# Changing a minibinder against serine acetyltransferase

The target is a bacterial serine acetyltransferase.

Target sequence: MKKHLVGRSISLARKLFLKRVPLLPKLLWTFNRIVFACDVSLMADIDRSVDFYHNALGVVVSRGTVIGANCSVYQNVTFGGRKHRTRGNGHPIVGKNVVIYPGAVVLGPISIGDNSTIGANAVVIDDVPEGMTVAGIPARVLVPKSPEGGGR

Starting binder: DEDFDEDDKLLAAELYDFFNELKEYADDNGYFSDIMYEFAQAMREQFNEYFGDFDEDDLEELR

A model of the two together, with the target as the first chain:
């Protein structure tokens, strides 16, 4: 029950906003801020299939952010704008089937490739290739050292 | 007030279902029930102002 409310609220607020319905989008946005303690911009394009763990507690999604289908977004994740030296100001574009673990910060006009994983508390300021896992501050791609995989 | 297309009718039906779900959520969460009812009331008033041409039977038929 509860996990349906935040996702439905976000999706409905966006649809109403795009249809230019007065007041309701802002009321739903305010409802999300007060009841779920999340700040999801009405100007963010978030696929309805996105799963917000813990009812999006502490999640911030900036305007212009795009989050594709079947992504998992954990608590306290921030998607924010950043000035990029060569790309200008912009916001993240997240592909499909991406998992973003708790406390990650994803900033700027960057692309997060399909099927990638963003580790907990990572600070991602560069593109993430499809299928890769990134971690750390700043986030780096985790690349297996050899075919044995190794006990890490 | 306005001519509504089929997408608008489906959106109104989704909102109607959401308000019913919200009422159930508020009933289950007594500590927040007053705030939840205040939001539900405010949103339903705006719903009626914008979508007031639909009745419950029409919205149920779309579902």
């Amino acid at each position: 029950m509860k996990k349906h409310l935040v996702g439905r609220s976000i999706s409905l607020a966006r649809k109403l906003f795009l249809k230019r319905v007065p007041l309701l989008p802002k009321l739903l946005w305010t409802f999300n801020r007060i009841v779920f303690a999340c700040d999801v911009s009405l100007m963010a394009d978030i696929d309805r299939s996105v799963d917000f763990y813990h009812n999006a507690l502490g999640v911030v999604v900036s305007r212009g952010t795009v989050i594709g289908a079947n992504c998992s977004v954990y608590q306290n994740v921030t998607f924010g704008g950043r000035k990029h030296r060569t790309r200008g100001n912009g916001h993240p574009i997240v592909g499909k089937n991406v998992v973003i673990y708790p406390g990650a910060v994803v900033l700027g006009p960057i692309s997060i490739g399909d099927n990638s994983t963003i580790g907990a508390n990572a600070v991602v300021i560069d593109d993430v290739p499809e299928g890769m896992t990134v971690a750390g501050i700043p986030a780096r791609v985790l690349v297996p050292k050899s075919p044995e995989g190794g006990g890490r | 007030d306005e001519d509504f297309d089929e997408d608008d009718k489906l959106l109104a039906a989704e909102l109607y279902d959401f308000f019913n779900e919200l009422k159930e959520y508020a009933d289950d969460n007594g500590y927040f029930s007053d705030i939840m009812y205040e939001f539900a009331q405010a949103m339903r008033e705006q719903f009626n102002e914008y979508f007031g041409d639909f009745d419950e039977d029409d919205l149920e038929e779309l579902r």

Every structure and binding outcome here is computed by a model, and none is measured.

## Aspartate 7 to glutamate, lysine 9 to tyrosine, glutamate 21 to methionine, glycine 30 to proline

Of these binder residues, only Glu21 holds the target, lying against Leu5 and forming a salt bridge with Arg8. Are these changes favourable for binding?

Favourable, the model predicts, and this candidate becomes the incumbent. Met21 trades the salt bridge for packing against the target's Leu5 and Arg8, Glu7 grazes its Lys19, and Tyr9 and Pro30 make no lasting contact. Methionine may suit that partly greasy patch, but the changes share the credit.

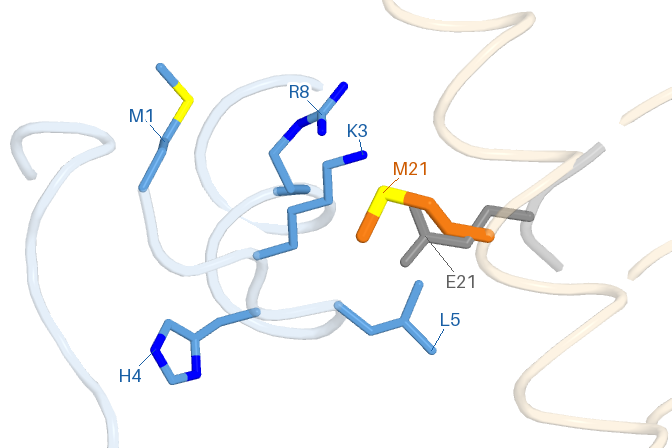
Glutamate 21 to methionine near the target's Leu5 and Arg8, with the old side chain gray, the new one orange and target residues blue. In every panel, a dashed line is a polar contact in that particular model; the description keeps to bonds found in a majority of the models.

## Leucine 11 to phenylalanine, phenylalanine 32 to histidine

Leu11 rests on the target's Lys15 and Leu16, and Phe32 on its Phe31 and Val35. Is this variant a stronger binder?

No, it is predicted to be far weaker. The model cannot place it reliably, so there are no new contacts to read. Crowding at 11 or added polarity at 32 could be responsible.

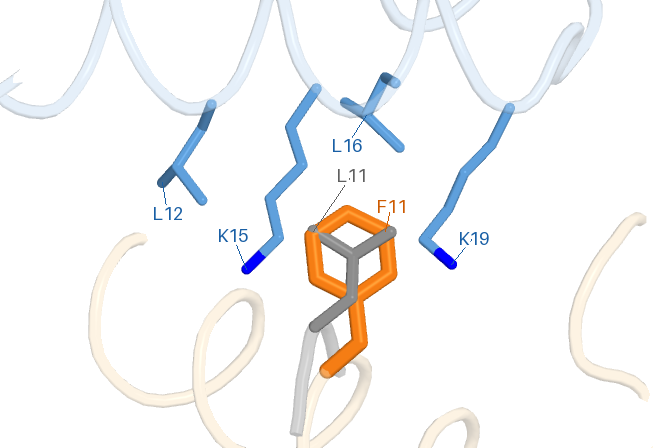
Leucine 11 to phenylalanine near the target's Lys15 and Leu16.

## Leucine 11 to valine, glutamate 14 to aspartate, phenylalanine 47 to leucine, tyrosine 50 to arginine

On the target, Leu11 meets Lys15 and Leu16, Glu14 pairs with Lys15, Phe47 brushes Leu24, and Tyr50 covers Val21 and Pro22. Does this candidate bind more strongly than the incumbent?

No, far more weakly by prediction, again without a trustworthy structure. Shortening several side chains while putting charge on a nonpolar patch may remove too much support.

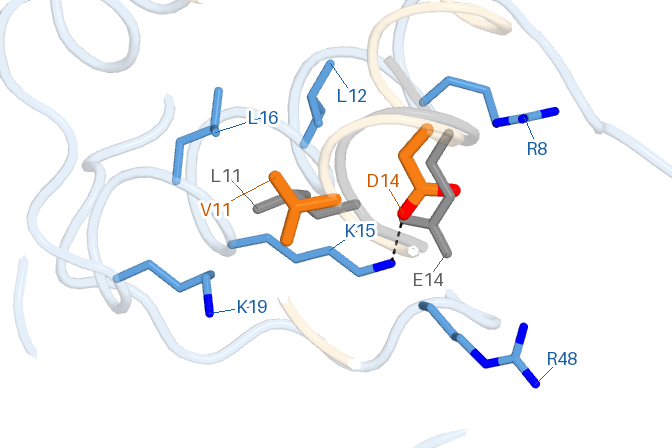
Leucine 11 to valine and glutamate 14 to aspartate near the target's Lys15 and Leu16.

## Aspartate 17 to glutamate, methionine 43 to phenylalanine

Asp17 pairs with the target's Arg8, while Met43 nestles among its Leu24, Leu27, Leu28 and Phe31. Do these changes help binding or hurt it?

They are predicted to hurt, so the incumbent stays. Glu17 keeps the salt bridge, and Phe43 keeps its target neighbours except Leu24. These contacts do not settle which change is costly.

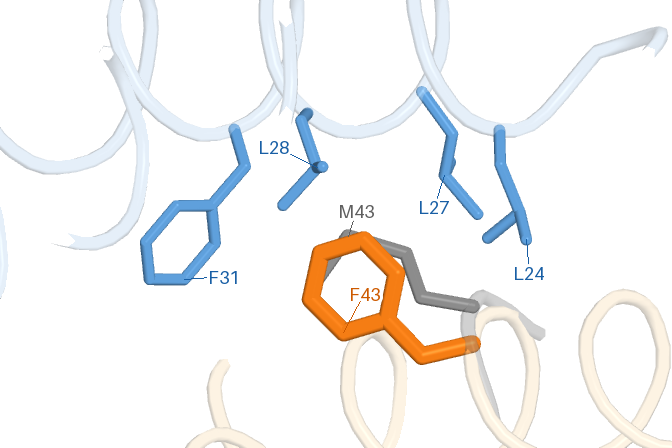
Methionine 43 to phenylalanine among the target's Leu24, Leu27, Leu28 and Phe31.

## Glutamate 7 to threonine, alanine 40 to leucine

Glu7 only skims the target's Lys19, and Ala40 has no steady partner. Is the resulting variant a stronger binder?

Yes, it is computed to be stronger and becomes the incumbent. Thr7 forms a hydrogen bond with the target's Lys19, against which the binder's Leu11 now also lies. Leu40 stays off the target, though it might steady the binder's second helix. Either change could explain the gain.

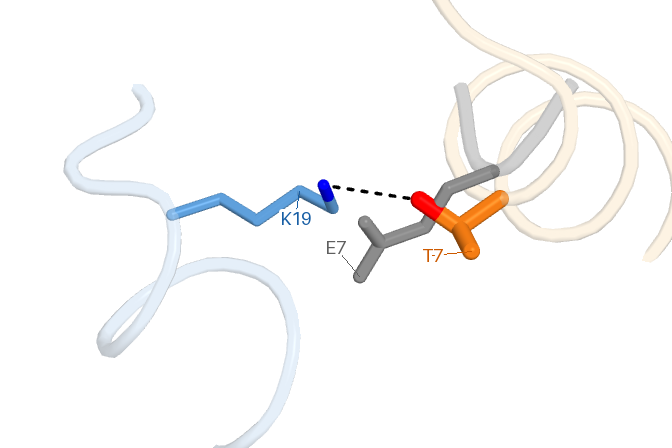
Glutamate 7 to threonine beside the target's Lys19.

## Phenylalanine 32 to methionine, methionine 36 to leucine

In this incumbent, the loop residue Phe32 has slipped off the target, and Met36 only brushes the target's Val35. Does the candidate outbind the incumbent?

Yes, the model expects stronger binding, and both changes carry forward. Met32 and Leu36 each settle against the target's Val35, while the binder's Phe39 picks up the target's Leu27. Together they probably cover this hydrophobic edge more snugly.

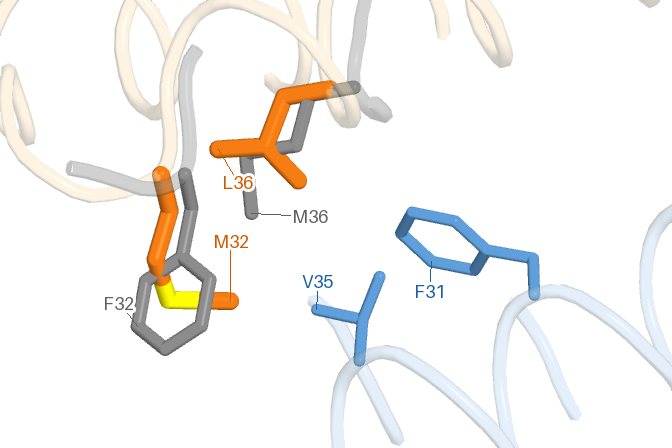
Methionine 36 to leucine and phenylalanine 32 to methionine near the target's Phe31 and Val35.

## Glutamine 41 to asparagine, methionine 43 to phenylalanine

Gln41 makes no lasting contact, whereas Met43 sits among the target's Leu24, Leu27, Leu28 and Phe31. Is this pair favourable or unfavourable?

Neither; it looks neutral in the model, and the incumbent remains. Asn41 touches nothing on the target, and Phe43 again gives up the target's Leu24. The ring seems tolerable, which casts some suspicion on Glu17 in the earlier pairing, although the surrounding design has since changed.

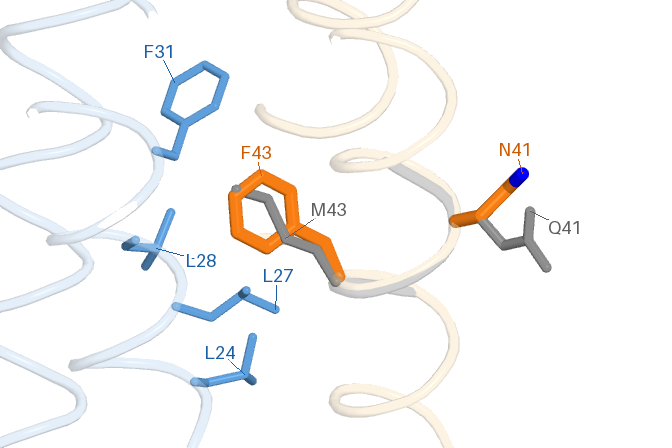
Methionine 43 to phenylalanine by the target's Leu27, Leu28 and Phe31, in the candidate that also carries glutamine 41 to asparagine.

## Serine 33 to alanine, alanine 42 to methionine

Ser33 is clear of the target, and Ala42 leans on the target's Leu27. Is this a stronger binder?

No, it is predicted to bind about as well, and neither change is kept. Ala33 gains no partner, and Met42 reaches only the same leucine, so the added length apparently buys little.

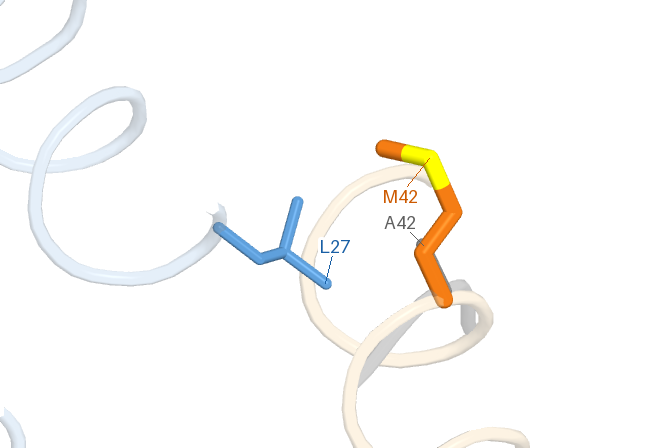
Alanine 42 to methionine beside the target's Leu27.

## Methionine 21 to alanine, phenylalanine 39 to tyrosine, alanine 42 to lysine, tyrosine 50 to glycine

On the target, Met21 covers Leu5 and Arg8, Phe39 spans Leu27, Thr30, Phe31, Ile34 and Val35, Ala42 meets Leu27, and Tyr50 lies over Val21 and Pro22. Is this variant stronger than the incumbent?

No, predicted binding is far weaker. Tyr39 hydrogen bonds to the backbone of the target's Leu27 but loses its Ile34 and Val35. Ala21 and Lys42 scarcely reach their partners, and Gly50 has none. A new hydrogen bond probably cannot repay so much lost packing.

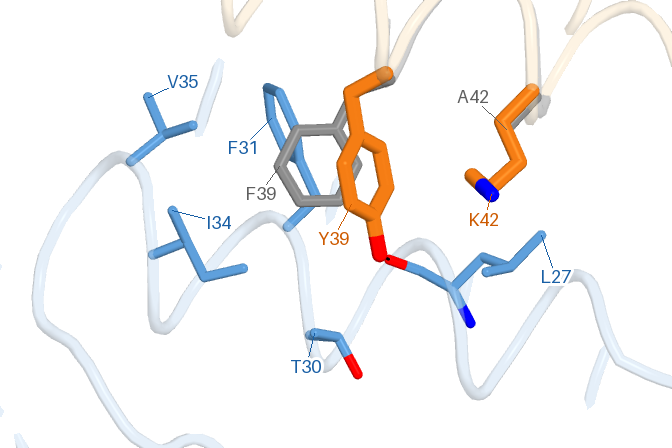
Phenylalanine 39 to tyrosine and alanine 42 to lysine near the target's Leu27, Phe31 and Ile34.

## Aspartate 8 to lysine, leucine 11 to tyrosine, glutamate 24 to glutamine, isoleucine 35 to methionine

Asp8 and Glu24 pair with the target's Lys19 and Lys2 respectively, Leu11 rests on its Lys15 and Leu16, and Ile35 grazes its Ile34. Are these changes good or bad for binding?

Very bad, by the model's estimate. Tyr11 extends to the target's Lys19 and Met35 settles on its Ile34, but both salt bridges vanish, as does the hydrogen bond from the binder's Thr7. Reversing a charge beside a target lysine is a plausible cause, though every candidate replacing Leu11 has also fared badly.

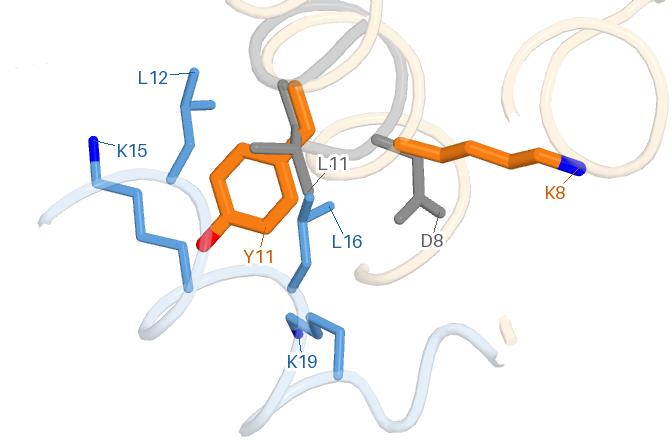
Leucine 11 to tyrosine and aspartate 8 to lysine near the target's Lys15, Leu16 and Lys19.

## Methionine 43 to phenylalanine, leucine 62 to tyrosine

Met43 fills the patch formed by the target's Leu24, Leu27, Leu28 and Phe31, while Leu62, in the binder's third helix, is outside the interface. Does this variant bind more tightly?

No, its computed binding is about the same, so the incumbent holds. Tyr62 finds no partner, and the ring of Phe43 perhaps makes up for its lost contact with the target's Leu24.

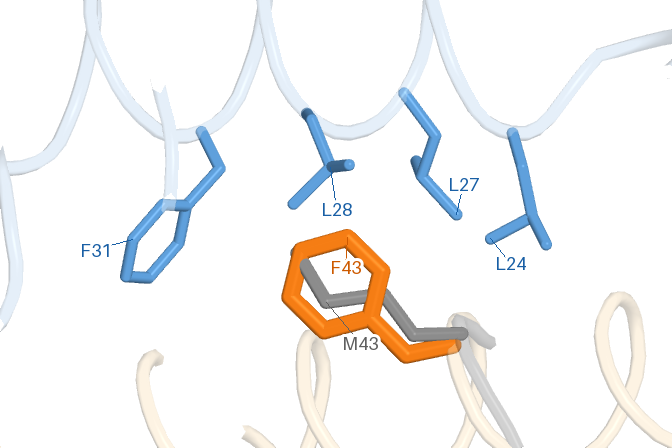
Methionine 43 to phenylalanine near the target's Leu24, Leu27, Leu28 and Phe31.

## Glutamate 24 to proline, glutamine 46 to serine

Glu24, in the first helix, pairs with the target's Lys2, and Gln46 lies along its Leu23 and Leu24. Is this candidate stronger than the incumbent?

No, it is expected to be much weaker. Pro24 loses the salt bridge, Ser46 reaches only the target's Leu24, and the binder's Phe39 loses the target's Leu27 and Val35. Proline lacks the backbone hydrogen a helix needs, so distortion may compound the loss from shortening residue 46.

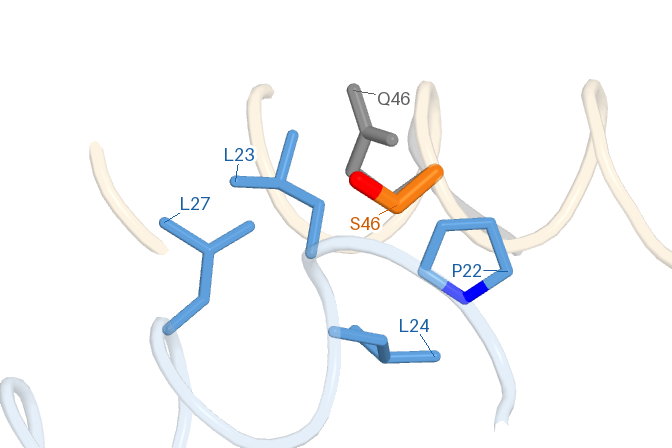
Glutamine 46 to serine near the target's Leu23 and Leu24.

## Glutamine 46 to asparagine, phenylalanine 47 to tyrosine

Gln46 contacts the target's Leu23 and Leu24, and Phe47 just brushes the latter. Are these changes favourable?

Unfavourable, the model predicts, and both are dropped. Asn46 keeps both leucines, while Tyr47 loses its light touch. So small a difference explains little, though asparagine is a poorer helix former and the added hydroxyl may be awkwardly placed.

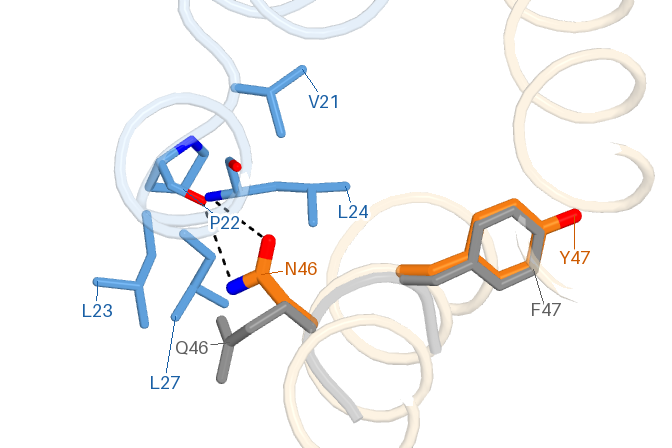
Glutamine 46 to asparagine and phenylalanine 47 to tyrosine near the target's Leu23 and Leu24.

## Glutamate 24 to glutamine, glutamine 46 to leucine

Glu24 bridges to the target's Lys2, and Gln46 rests on its Leu23 and Leu24. Is this variant a stronger binder?

No, it is modelled as binding about equally, and the incumbent stands. Gln24 forfeits the salt bridge, while Leu46 adds the target's Leu27. Elsewhere, the binder's Met32 and Ala42 lose their contacts. Either the bridge matters little or the new packing offsets these losses.

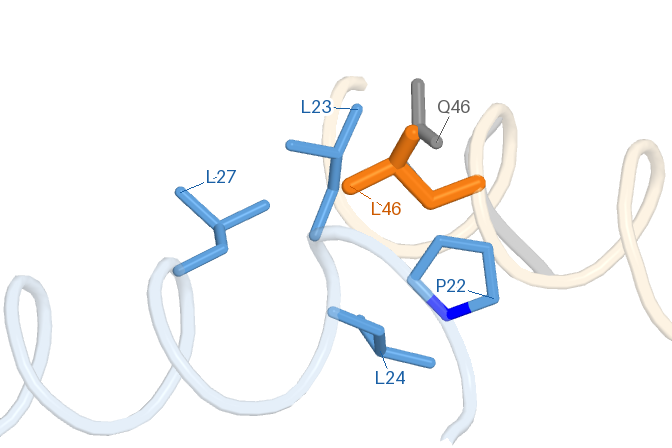
Glutamine 46 to leucine near the target's Leu23, Leu24 and Leu27.

## Tyrosine 16 to leucine, methionine 43 to phenylalanine

Tyr16 has no steady partner on the target, and Met43 touches its Leu24, Leu27, Leu28 and Phe31. Does this candidate bind better than the incumbent?

No, the prediction is roughly equivalent, so it is set aside. Leu16 stays off the interface, and Phe43 once more misses the target's Leu24. This site seems to accept either hydrophobic side chain without rewarding bulk.

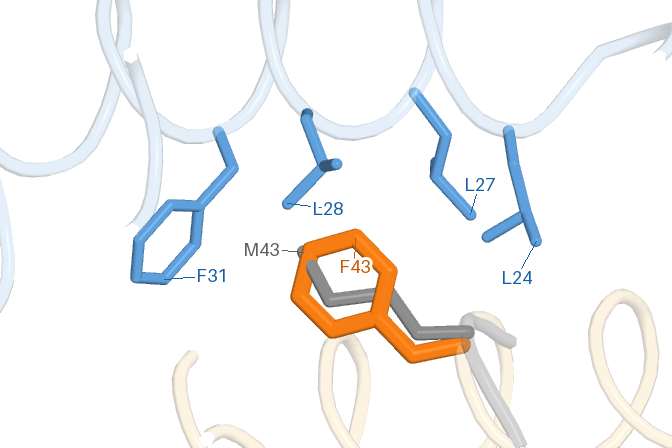
Methionine 43 to phenylalanine against the target's Leu27, Leu28 and Phe31.

## Glutamate 45 to lysine, glutamine 46 to glutamate, glutamate 49 to asparagine, aspartate 57 to glutamate

Only Gln46 among these touches the target, at Leu23 and Leu24. Is this set favourable or unfavourable?

Neither; it is predicted to be neutral and is not adopted. Glu46 keeps both leucines and the other new residues make no lasting contact, while the binder's Met32 loses the target's Val35. Shape may matter more than charge at 46.

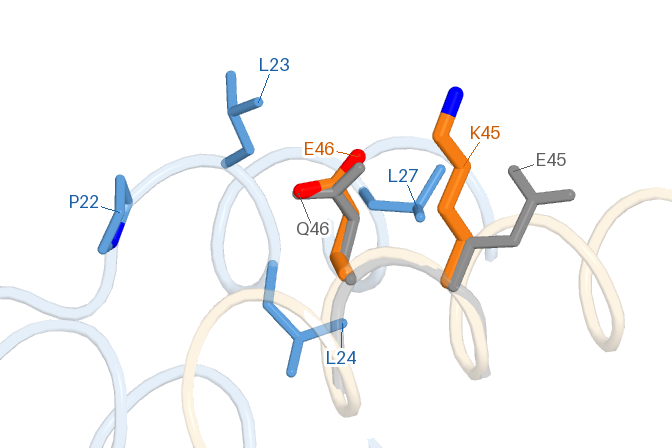
Glutamine 46 to glutamate and glutamate 45 to lysine near the target's Leu23 and Leu24.

## The overall best design

The best design carries Thr7, Tyr9, Met21, Pro30, Met32, Leu36 and Leu40. It is predicted to bind far better than the start, with a confidently modelled interface.

Final binder: DEDFDETDYLLAAELYDFFNMLKEYADDNPYMSDILYEFLQAMREQFNEYFGDFDEDDLEELR

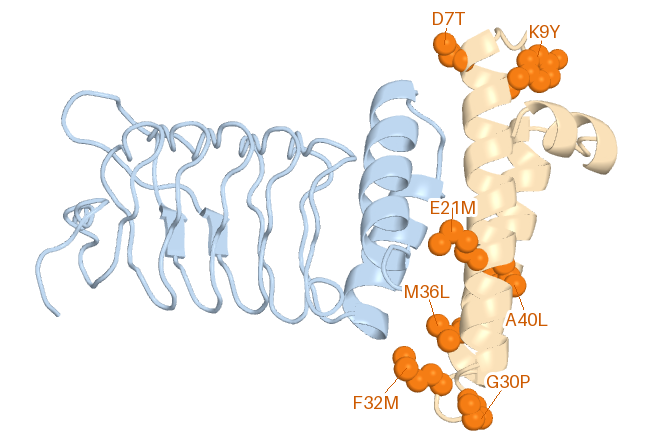
The whole final complex, with the target pale blue, the binder pale orange and side chains that differ from the start as orange spheres.

## What does this target want?

The predictions favour a hydrophobic face built from the binder's first and second helices. In the first, Leu11, Leu15, Phe18, Met21, Leu22 and Tyr25 lie on a surface that includes the target's Leu5, Leu12 and Leu16. In the second, Phe39 and Met43 cover the patch around the target's Leu27 and Phe31, flanked by the binder's Met32 and Leu36 on the target's Val35 and by Tyr50 on its Val21 and Pro22. Phenylalanine seems acceptable at 43, as do leucine and glutamate at 46.

Around that face, the model favours acids or hydrogen-bond partners for the target's basic residues: Asp5, Thr7 and Asp8 for Lys19, Glu14 for Lys15, and Asp17 for Arg8.

The predictions argue against replacing Leu11, putting positive charge at 8, placing proline within the first helix, adding hydroxyls at 39 or 47, shortening 46 and removing the ring at 50. Each was tried only alongside other changes, so these cautions remain inferences.